Shaping a nanobody against ribosomal protein L30

A methionine, with its flexible, sulfur-bearing side chain, sits on a helix of our target, the 50S ribosomal protein L30 from Gemmatimonadota. What does a nanobody need to bind the surface around it?

The target sequence is: MAKKKAPEPQKIAIKQIRSGIGRPTKHRRTLEALGIKRHQQTVIHNDTPAIRGMINQISHLVEVSEVEE

The starting nanobody is: QVQLQESGGGLVQPGGSLRLSCAASGGTSDNAIMSWVRQAPGEGREWVSSISVRSGSTFYADSVKGRFTIARDNVKNTLYLLMDSLKSDDTAVYYCAKREIISPYNSTDHWGQGTQVTVSS

Modelled complex:
């Protein structure tokens, strides 16, 4: 019976698809904490509960996709 | 090299309070997110709270908002989680984590070994 390998961390790409201008300061601070500095910028993070929780607060401003290896 | 050491866990009654600490050593980047993540027996990991090291902005899961407070002491390089109004479903191992953002395409995760919090009726 074959053993499953331990799961490797999945990476996700987070792209800001809507401008932060005129948005509440909390949303801009979330983008900054994730390392997103500009409209249309993409950053890559390991898919962790912490990152997903933060993304949920700005889900309307970003597009999230899985990064293929 | 970042090392994280959690402390402050223990046994507490429902409605009680605890303060968790996470002493960080190594690493100097302020472009980082520090987080608390918990895992109950037989469950997956659940995000609790995060703080941006650079800005001090705080973030909370809905399940703990209003009851827990995350804070960081820059001088001591220590992360805290102040837990009030504890419930039995807060029982878990609480892990401290630090994500250092190296570039837009590269970040590094560091984890502590965890501290047990038990809320018993």
């Amino acid at each position: 019976m074959a053993k499953k390998k331990a799961p490797e961390p999945q990476k996700i790409a987070i792209k800001q698809i809507r401008s932060g201008i005129g948005r509440p300061t909390k949303h801009r601070r979330t983008l900054e904490a994730l390392g997103i500095k500009r409209h249309q910028q993409t950053v890559i993070h390991n898919d962790t509960p912490a990152i997903r929780g933060m993304i949920n607060q700005i889900s309307h401003l970003v597009e999230v996709s899985e990064v293929e290896e | 090299q970042v090392q994280l050491q959690e402390s402050g866990g223990g046994l507490v009654q429902p409605g009680g309070s605890l303060r968790l600490s996470c002493a960080a050593s190594g690493g100097t980047s302020d472009n980082a997110i520090m987080s608390w993540v918990r895992q109950a027996p037989g469950e997956g990991r659940e995000w609790v709270s995060s703080i941006s090291v650079r800005s001090g902005s705080t973030f909370y899961a809905d399940s703990v908002k209003g009851r827990f407070t995350i804070a960081r002491d820059n001088v001591k390089n220590t992360l805290y989680l102040l837990m009030d109004s504890l419930k039995s479903d807060d029982t878990a191992v609480y892990y401290c984590a630090k994500r250092e953002i190296i570039s837009p395409y590269n970040s590094t995760d560091h984890w502590g070994q965890g501290t047990q919090v038990t809320v018993s009726s």

Residues are numbered sequentially along each chain, without an antibody numbering scheme. All structures and effects on binding here are computed, and none has been tested by experiment. Each round changes the current lead, the best design so far.

Q: What does Asp109→Gln, which removes a negative charge from the binder's CDR3 loop, do to the starting design?

A: The result is expected to be a weaker binder. Neither version settles reliably on the target, so contacts cannot explain why. The starting design remains the current lead.

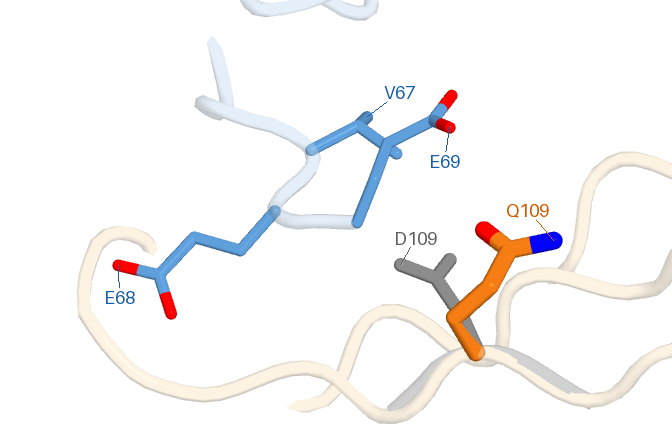
Asp109→Gln with the old binder laid onto the new pose, showing the old side chain in gray, the new in orange and target Val67, Glu68 and Glu69 in blue. The close-ups each come from a single predicted structure, whose polar contacts are dashed; the text counts only contacts that most of the models share.

Q: What if we reverse a charge in CDR3 with Arg99→Glu?

A: We expect a much stronger binder, and this becomes the current lead. The nanobody now takes up a credible position, with its Glu99 lying against target His45 and hydrogen bonding to it. Arginine may be too long, or too positive, to sit beside that histidine.

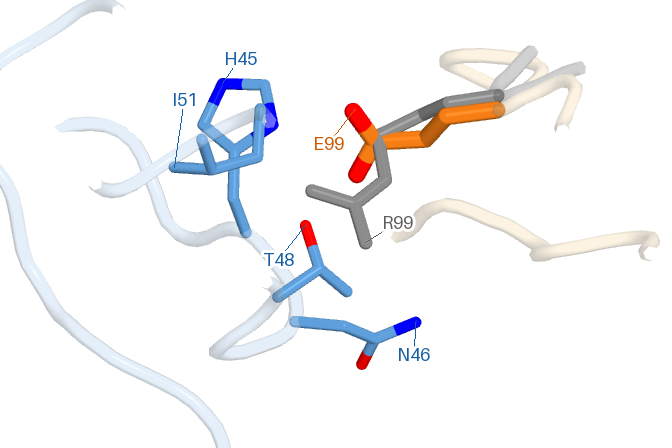
Arg99→Glu with target His45, Asn46, Thr48 and Ile51.

Q: How does Ser50→Thr, an added methyl group in CDR2, fare?

A: Predicted binding stays about level. The binder's serine only grazes target Ala50 and Met54. Threonine rests against Met54, but binder Ile33 loses its own contact with that methionine, so gain and loss may cancel. The serine stays.

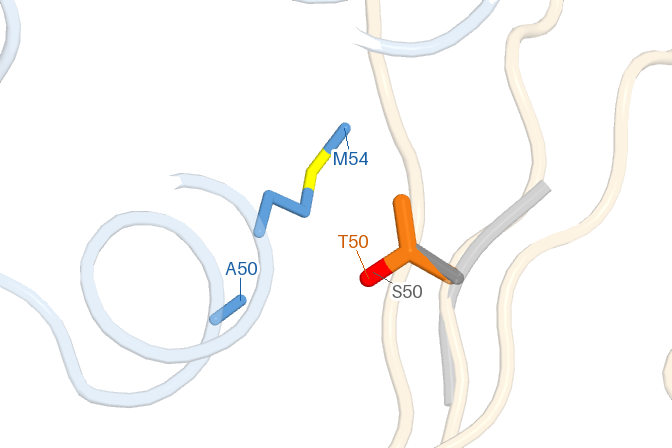
Ser50→Thr beside target Ala50 and Met54.

Q: What does Asp109→Gln do now that the binder carries Glu99?

A: This time the design is expected to be a stronger binder. Glutamine gives up aspartate's hydrogen bond to target Asn46, but stays against that residue and reaches target Thr48. Binder Glu99 gains a hydrogen bond and close contact with Asn46, and binder Ile33 meets target Leu34. Removing a neighboring negative charge may let Glu99 settle in, which would explain why the same change behaves differently here. The current lead now carries Arg99→Glu/Asp109→Gln.

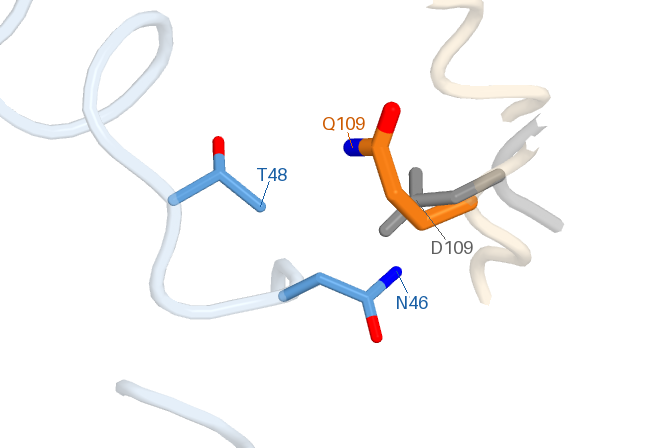
Asp109→Gln beside target Asn46 and Thr48.

Q: What follows from Pro104→Gly in CDR3?

A: A much weaker binder is expected, so proline stays. Both residues make a backbone hydrogen bond to the backbone of target Ile44. With glycine, however, target Asn46 loses its snug contact with binder Glu99 and its bond to the backbone of binder Ser107. Proline's rigid ring probably holds the surrounding loop in shape.

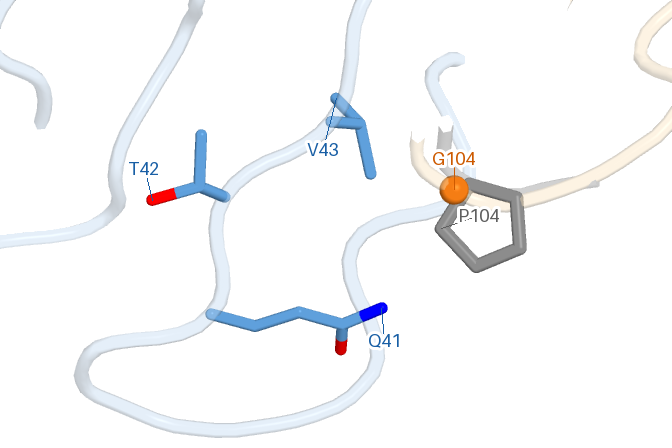
Pro104→Gly with target Gln41, Thr42 and Val43.

Q: And Thr58→Val, trading a hydroxyl for a methyl in CDR2?

A: It is expected to bind about equally well, and is not kept. Threonine only brushes target Lys26, and valine has no lasting contact, so little seems at stake.

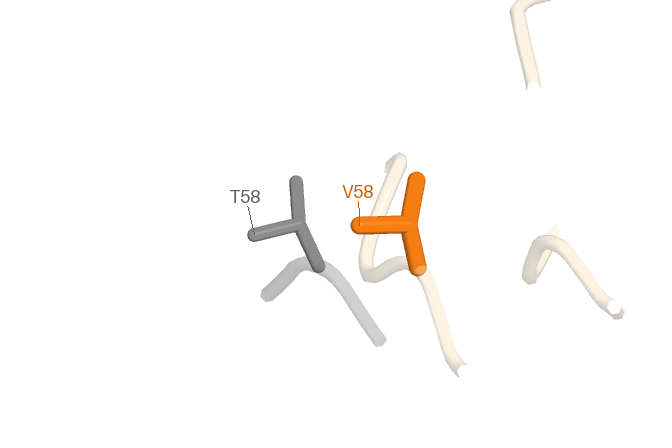
Thr58→Val, with no target residue near enough to draw.

Q: What happens when Glu99→Thr shortens this CDR3 side chain?

A: The variant is expected to be a weaker binder, and glutamate stays. Glutamate hydrogen bonds to target His45 and Asn46 and lies against both, as well as Ile51, whereas threonine hardly reaches His45 and Ile51. Contacts elsewhere shift both ways: binder Ser107, for example, bonds to His45 but lets go of target Ile44 and Asn46. Threonine seems too short for this space.

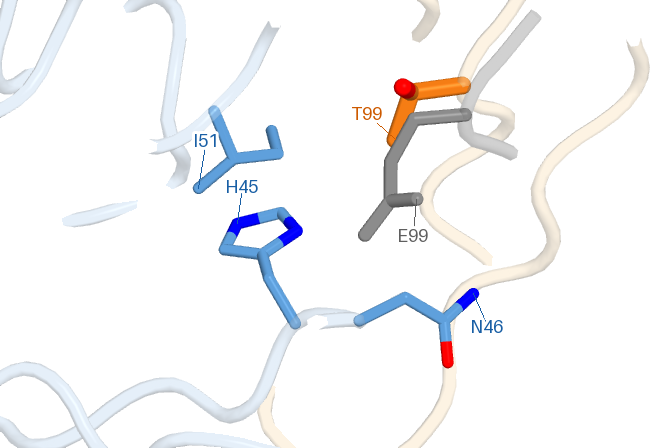
Glu99→Thr with target His45, Asn46 and Ile51.

Q: What does Phe59→Tyr do by adding a hydroxyl to a CDR2 ring?

A: It gives what is expected to be a far weaker binder, and is set aside. Phenylalanine lies across target Lys26, Arg29, Thr30, Ala33 and Met54, spanning two helices. Tyrosine loses Arg29 and Ala33, while binder Ile33 parts from Ala33 and binder Trp47 from target Met54 and Gln57. The hydroxyl may displace the ring and unsettle its neighbors.

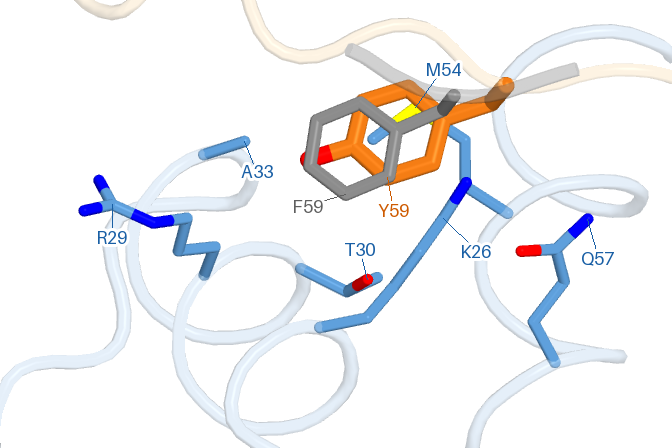
Phe59→Tyr among target Lys26, Arg29, Thr30, Ala33, Met54 and Gln57.

Q: What if Ser50→Gly removes that CDR2 side chain entirely?

A: Expected binding is much the same, and the current lead stands. Serine's faint contacts with target Ala50 and Met54 vanish. In the binder's framework, Val37 and Trp111 gain contact with target Ala50 while Trp47 loses target Pro49 and Met54. This position appears to accept various small residues.

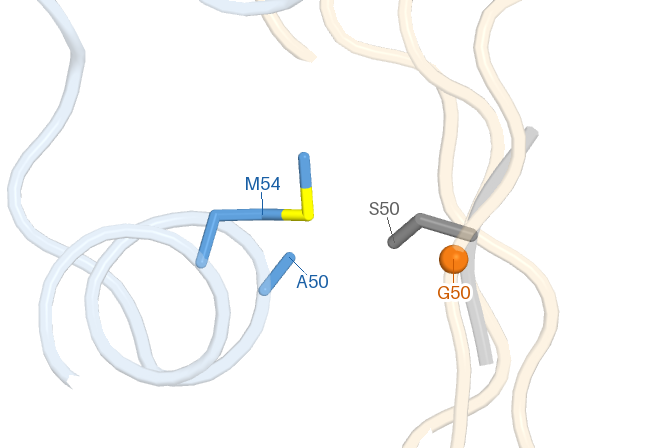
Ser50→Gly beside target Ala50 and Met54.

Q: How does the design respond to Ser107→Tyr in CDR3?

A: It is expected to be a much weaker binder, so serine is retained. Binder Ser107 hydrogen bonds through its backbone to target Lys11 and Asn46, and through its side chain to the backbone of target Ile44. With tyrosine the nanobody has no dependable placement, plausibly because the ring cannot fit so near the target's strand.

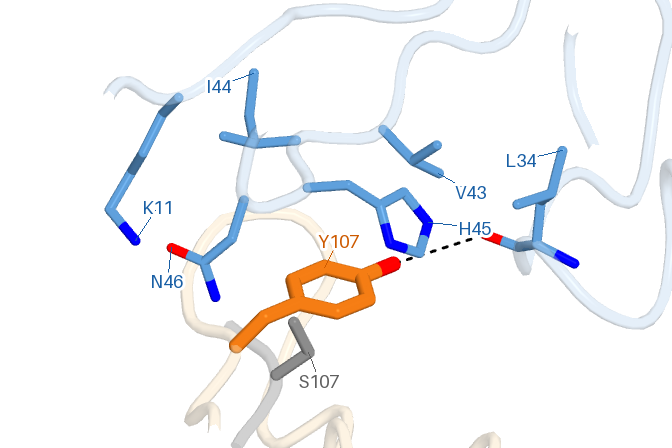
Ser107→Tyr with target Lys11, Leu34, Val43, Ile44, His45 and Asn46.

Q: Turning to CDR1, what comes of Ile33→Trp?

A: We expect a far weaker binder and keep isoleucine. It nestles against target Ala33, Leu34 and Met54, a hydrophobic patch between the helices. The tryptophan design cannot be placed with confidence, which suggests that its rings are too bulky there.

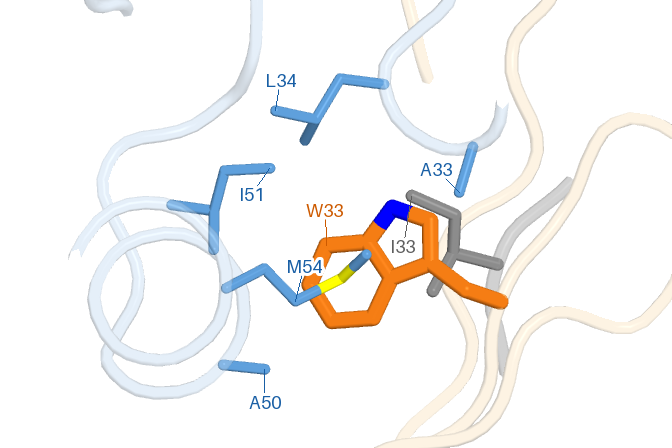
Ile33→Trp with target Ala33, Leu34, Ala50, Ile51 and Met54.

Q: What about Thr108→Asp, adding a negative charge to CDR3?

A: No real difference in binding is predicted, and the change is not carried forward. Either residue merely skims target Asn46, so this side chain probably contributes little.

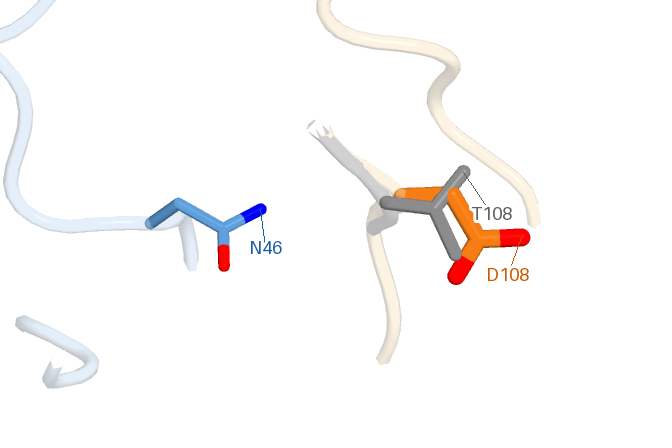
Thr108→Asp beside target Asn46.

Q: How does Ser107→Gln, a longer polar residue in CDR3, compare with the current lead?

A: It is expected to be a much weaker binder and is dropped. Glutamine still bonds to the backbone of target Ile44 and also leans on that residue. But the bonds from its own backbone to target Lys11 and Asn46 disappear, and binder Glu99 loses a bond to Asn46. As with tyrosine, extra bulk may push the loop out of place.

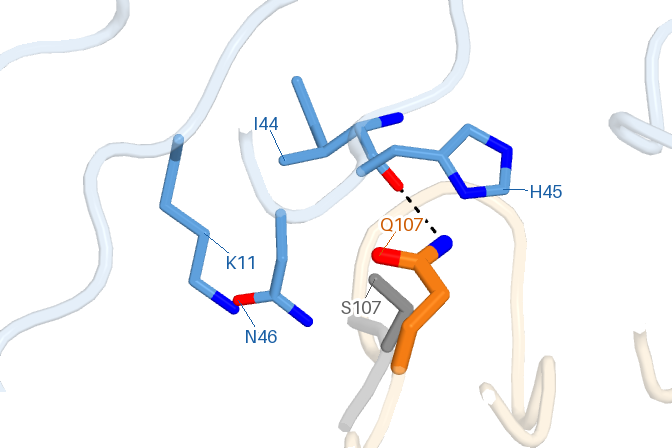
Ser107→Gln with target Lys11, Ile44, His45 and Asn46.

Q: What is the effect of Ile33→Pro in CDR1?

A: The expectation is a far weaker binder, so the current lead is unchanged. Isoleucine's fit against target Ala33, Leu34 and Met54 gives way to an uncertain placement of the whole nanobody. Proline may lack the reach, or may bend the loop.

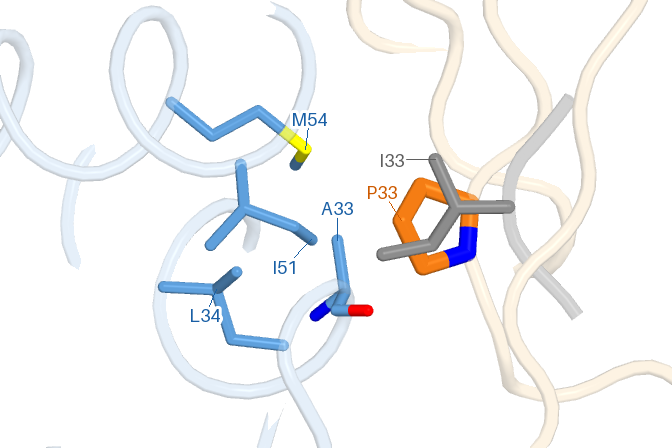
Ile33→Pro with target Ala33, Leu34, Ile51 and Met54.

Q: And if Phe59→Gln replaces the CDR2 ring with an amide?

A: That design is expected to be a much weaker binder, and phenylalanine stays. Of the surface the ring covers, glutamine keeps only target Thr30, and binder Val37 and Trp47 lose target Pro49. Together with tyrosine, this suggests that the site prefers a flat, wholly nonpolar side chain.

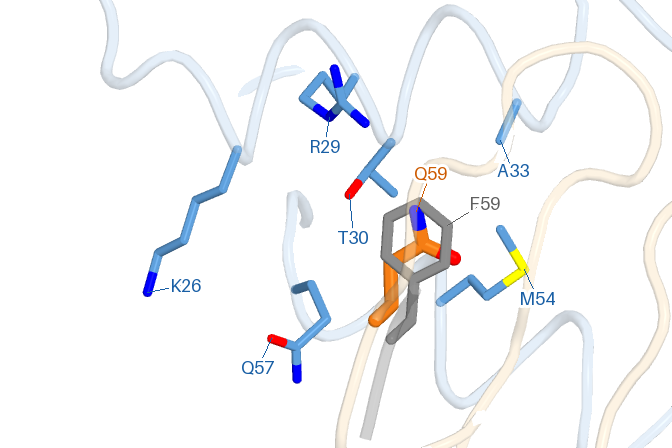
Phe59→Gln among target Lys26, Arg29, Thr30, Ala33, Met54 and Gln57.

Q: What does Gln109→Glu do, keeping this CDR3 residue's length while adding charge?

A: A weaker binder is expected, so glutamine remains. Glutamate stays against target Asn46 but loses target Thr48. Binder Glu99 sits less closely against Asn46, and binder Ser107 loses its bonds to target Ile44 and Asn46. With Glu99 present, both acids trail glutamine here, which points to charge more than length.

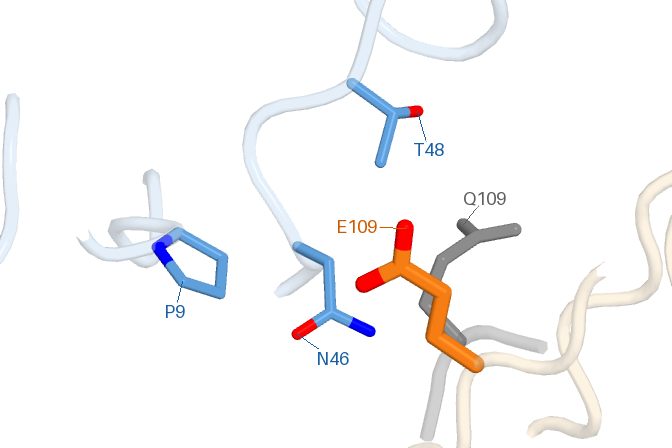
Gln109→Glu with target Pro9, Asn46 and Thr48.

Q: What if Glu99→Leu makes this CDR3 position nonpolar?

A: It is expected to be a comparable binder, and the current lead keeps glutamate. Leucine cannot make glutamate's hydrogen bonds, yet still rests against target His45 and Ile51. Binder Ser107 gains a bond to His45 and loses one to target Asn46. Filling this space may therefore matter more than carrying a negative charge.

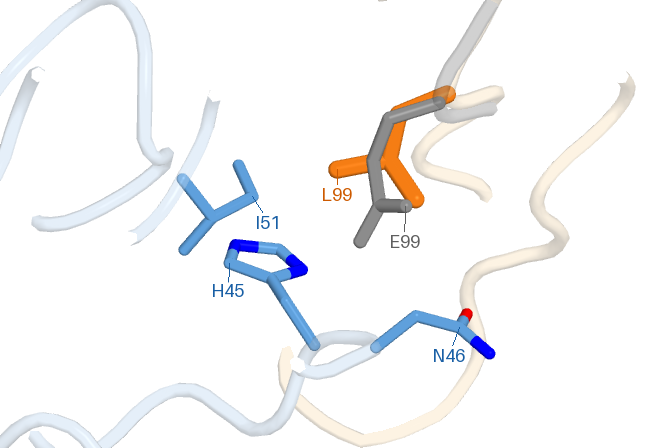
Glu99→Leu with target His45, Asn46 and Ile51.

Q: How does Ile33→Met, an unbranched hydrophobic residue in CDR1, turn out?

A: This variant is expected to be a far weaker binder and is not adopted. It keeps target Met54 but trades target Ala33 and Leu34 for Ile51. Binder Glu99 and Ser107 also lose bonds to target Asn46 and Ile44, respectively. Hydrophobicity alone seems insufficient without isoleucine's shape.

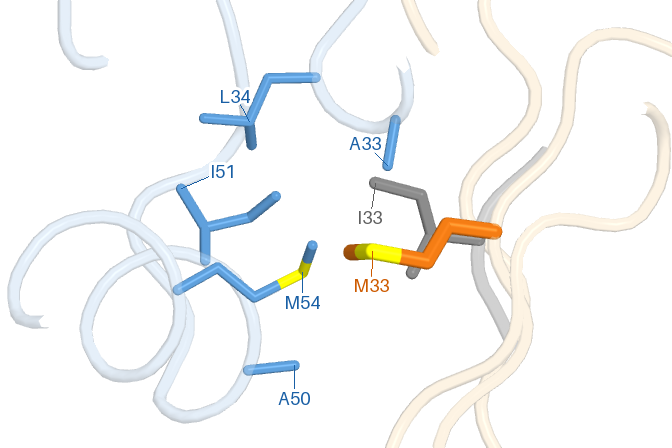
Ile33→Met with target Ala33, Leu34, Ala50, Ile51 and Met54.

The best design overall carries Arg99→Glu/Asp109→Gln. It is expected to be a much stronger binder than the start, though its interface is predicted with only moderate confidence.

Its sequence is: QVQLQESGGGLVQPGGSLRLSCAASGGTSDNAIMSWVRQAPGEGREWVSSISVRSGSTFYADSVKGRFTIARDNVKNTLYLLMDSLKSDDTAVYYCAKEEIISPYNSTQHWGQGTQVTVSS

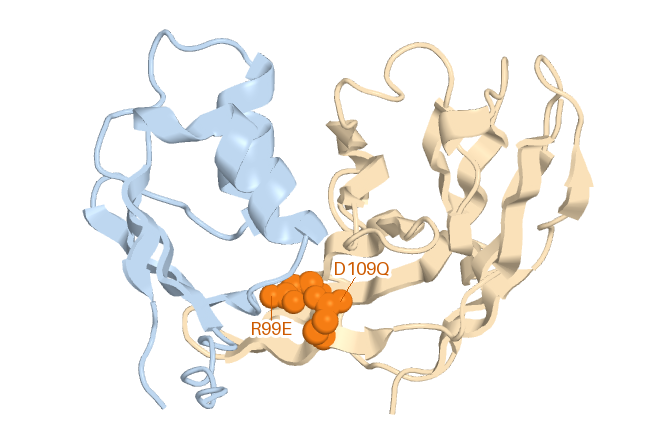
The final complex, with the target pale blue, the binder pale orange and the side chains from Arg99→Glu/Asp109→Gln as orange spheres.

So what does this target want? Over the helices around target Met54, the predictions favor closely fitted nonpolar side chains: isoleucine at binder position 33 and phenylalanine at 59, with framework Trp47 alongside. Every substitute tried at 33 or 59, even a similar one, carries a large predicted cost.

Along the target strand from Ile44 to Asn46, they favor a CDR3 with rigid Pro104, small Ser107 and, at 99, a medium-sized residue such as glutamate or leucine that reaches target His45 and Ile51. With binder Glu99 in place, neutral Gln109 is preferred. Binder positions 50, 58 and 108 tolerate the changes tried. In the binder's CDR3, the predictions argue against arginine or threonine at 99, glycine at 104, bulk at 107 and an acid at 109 alongside Glu99.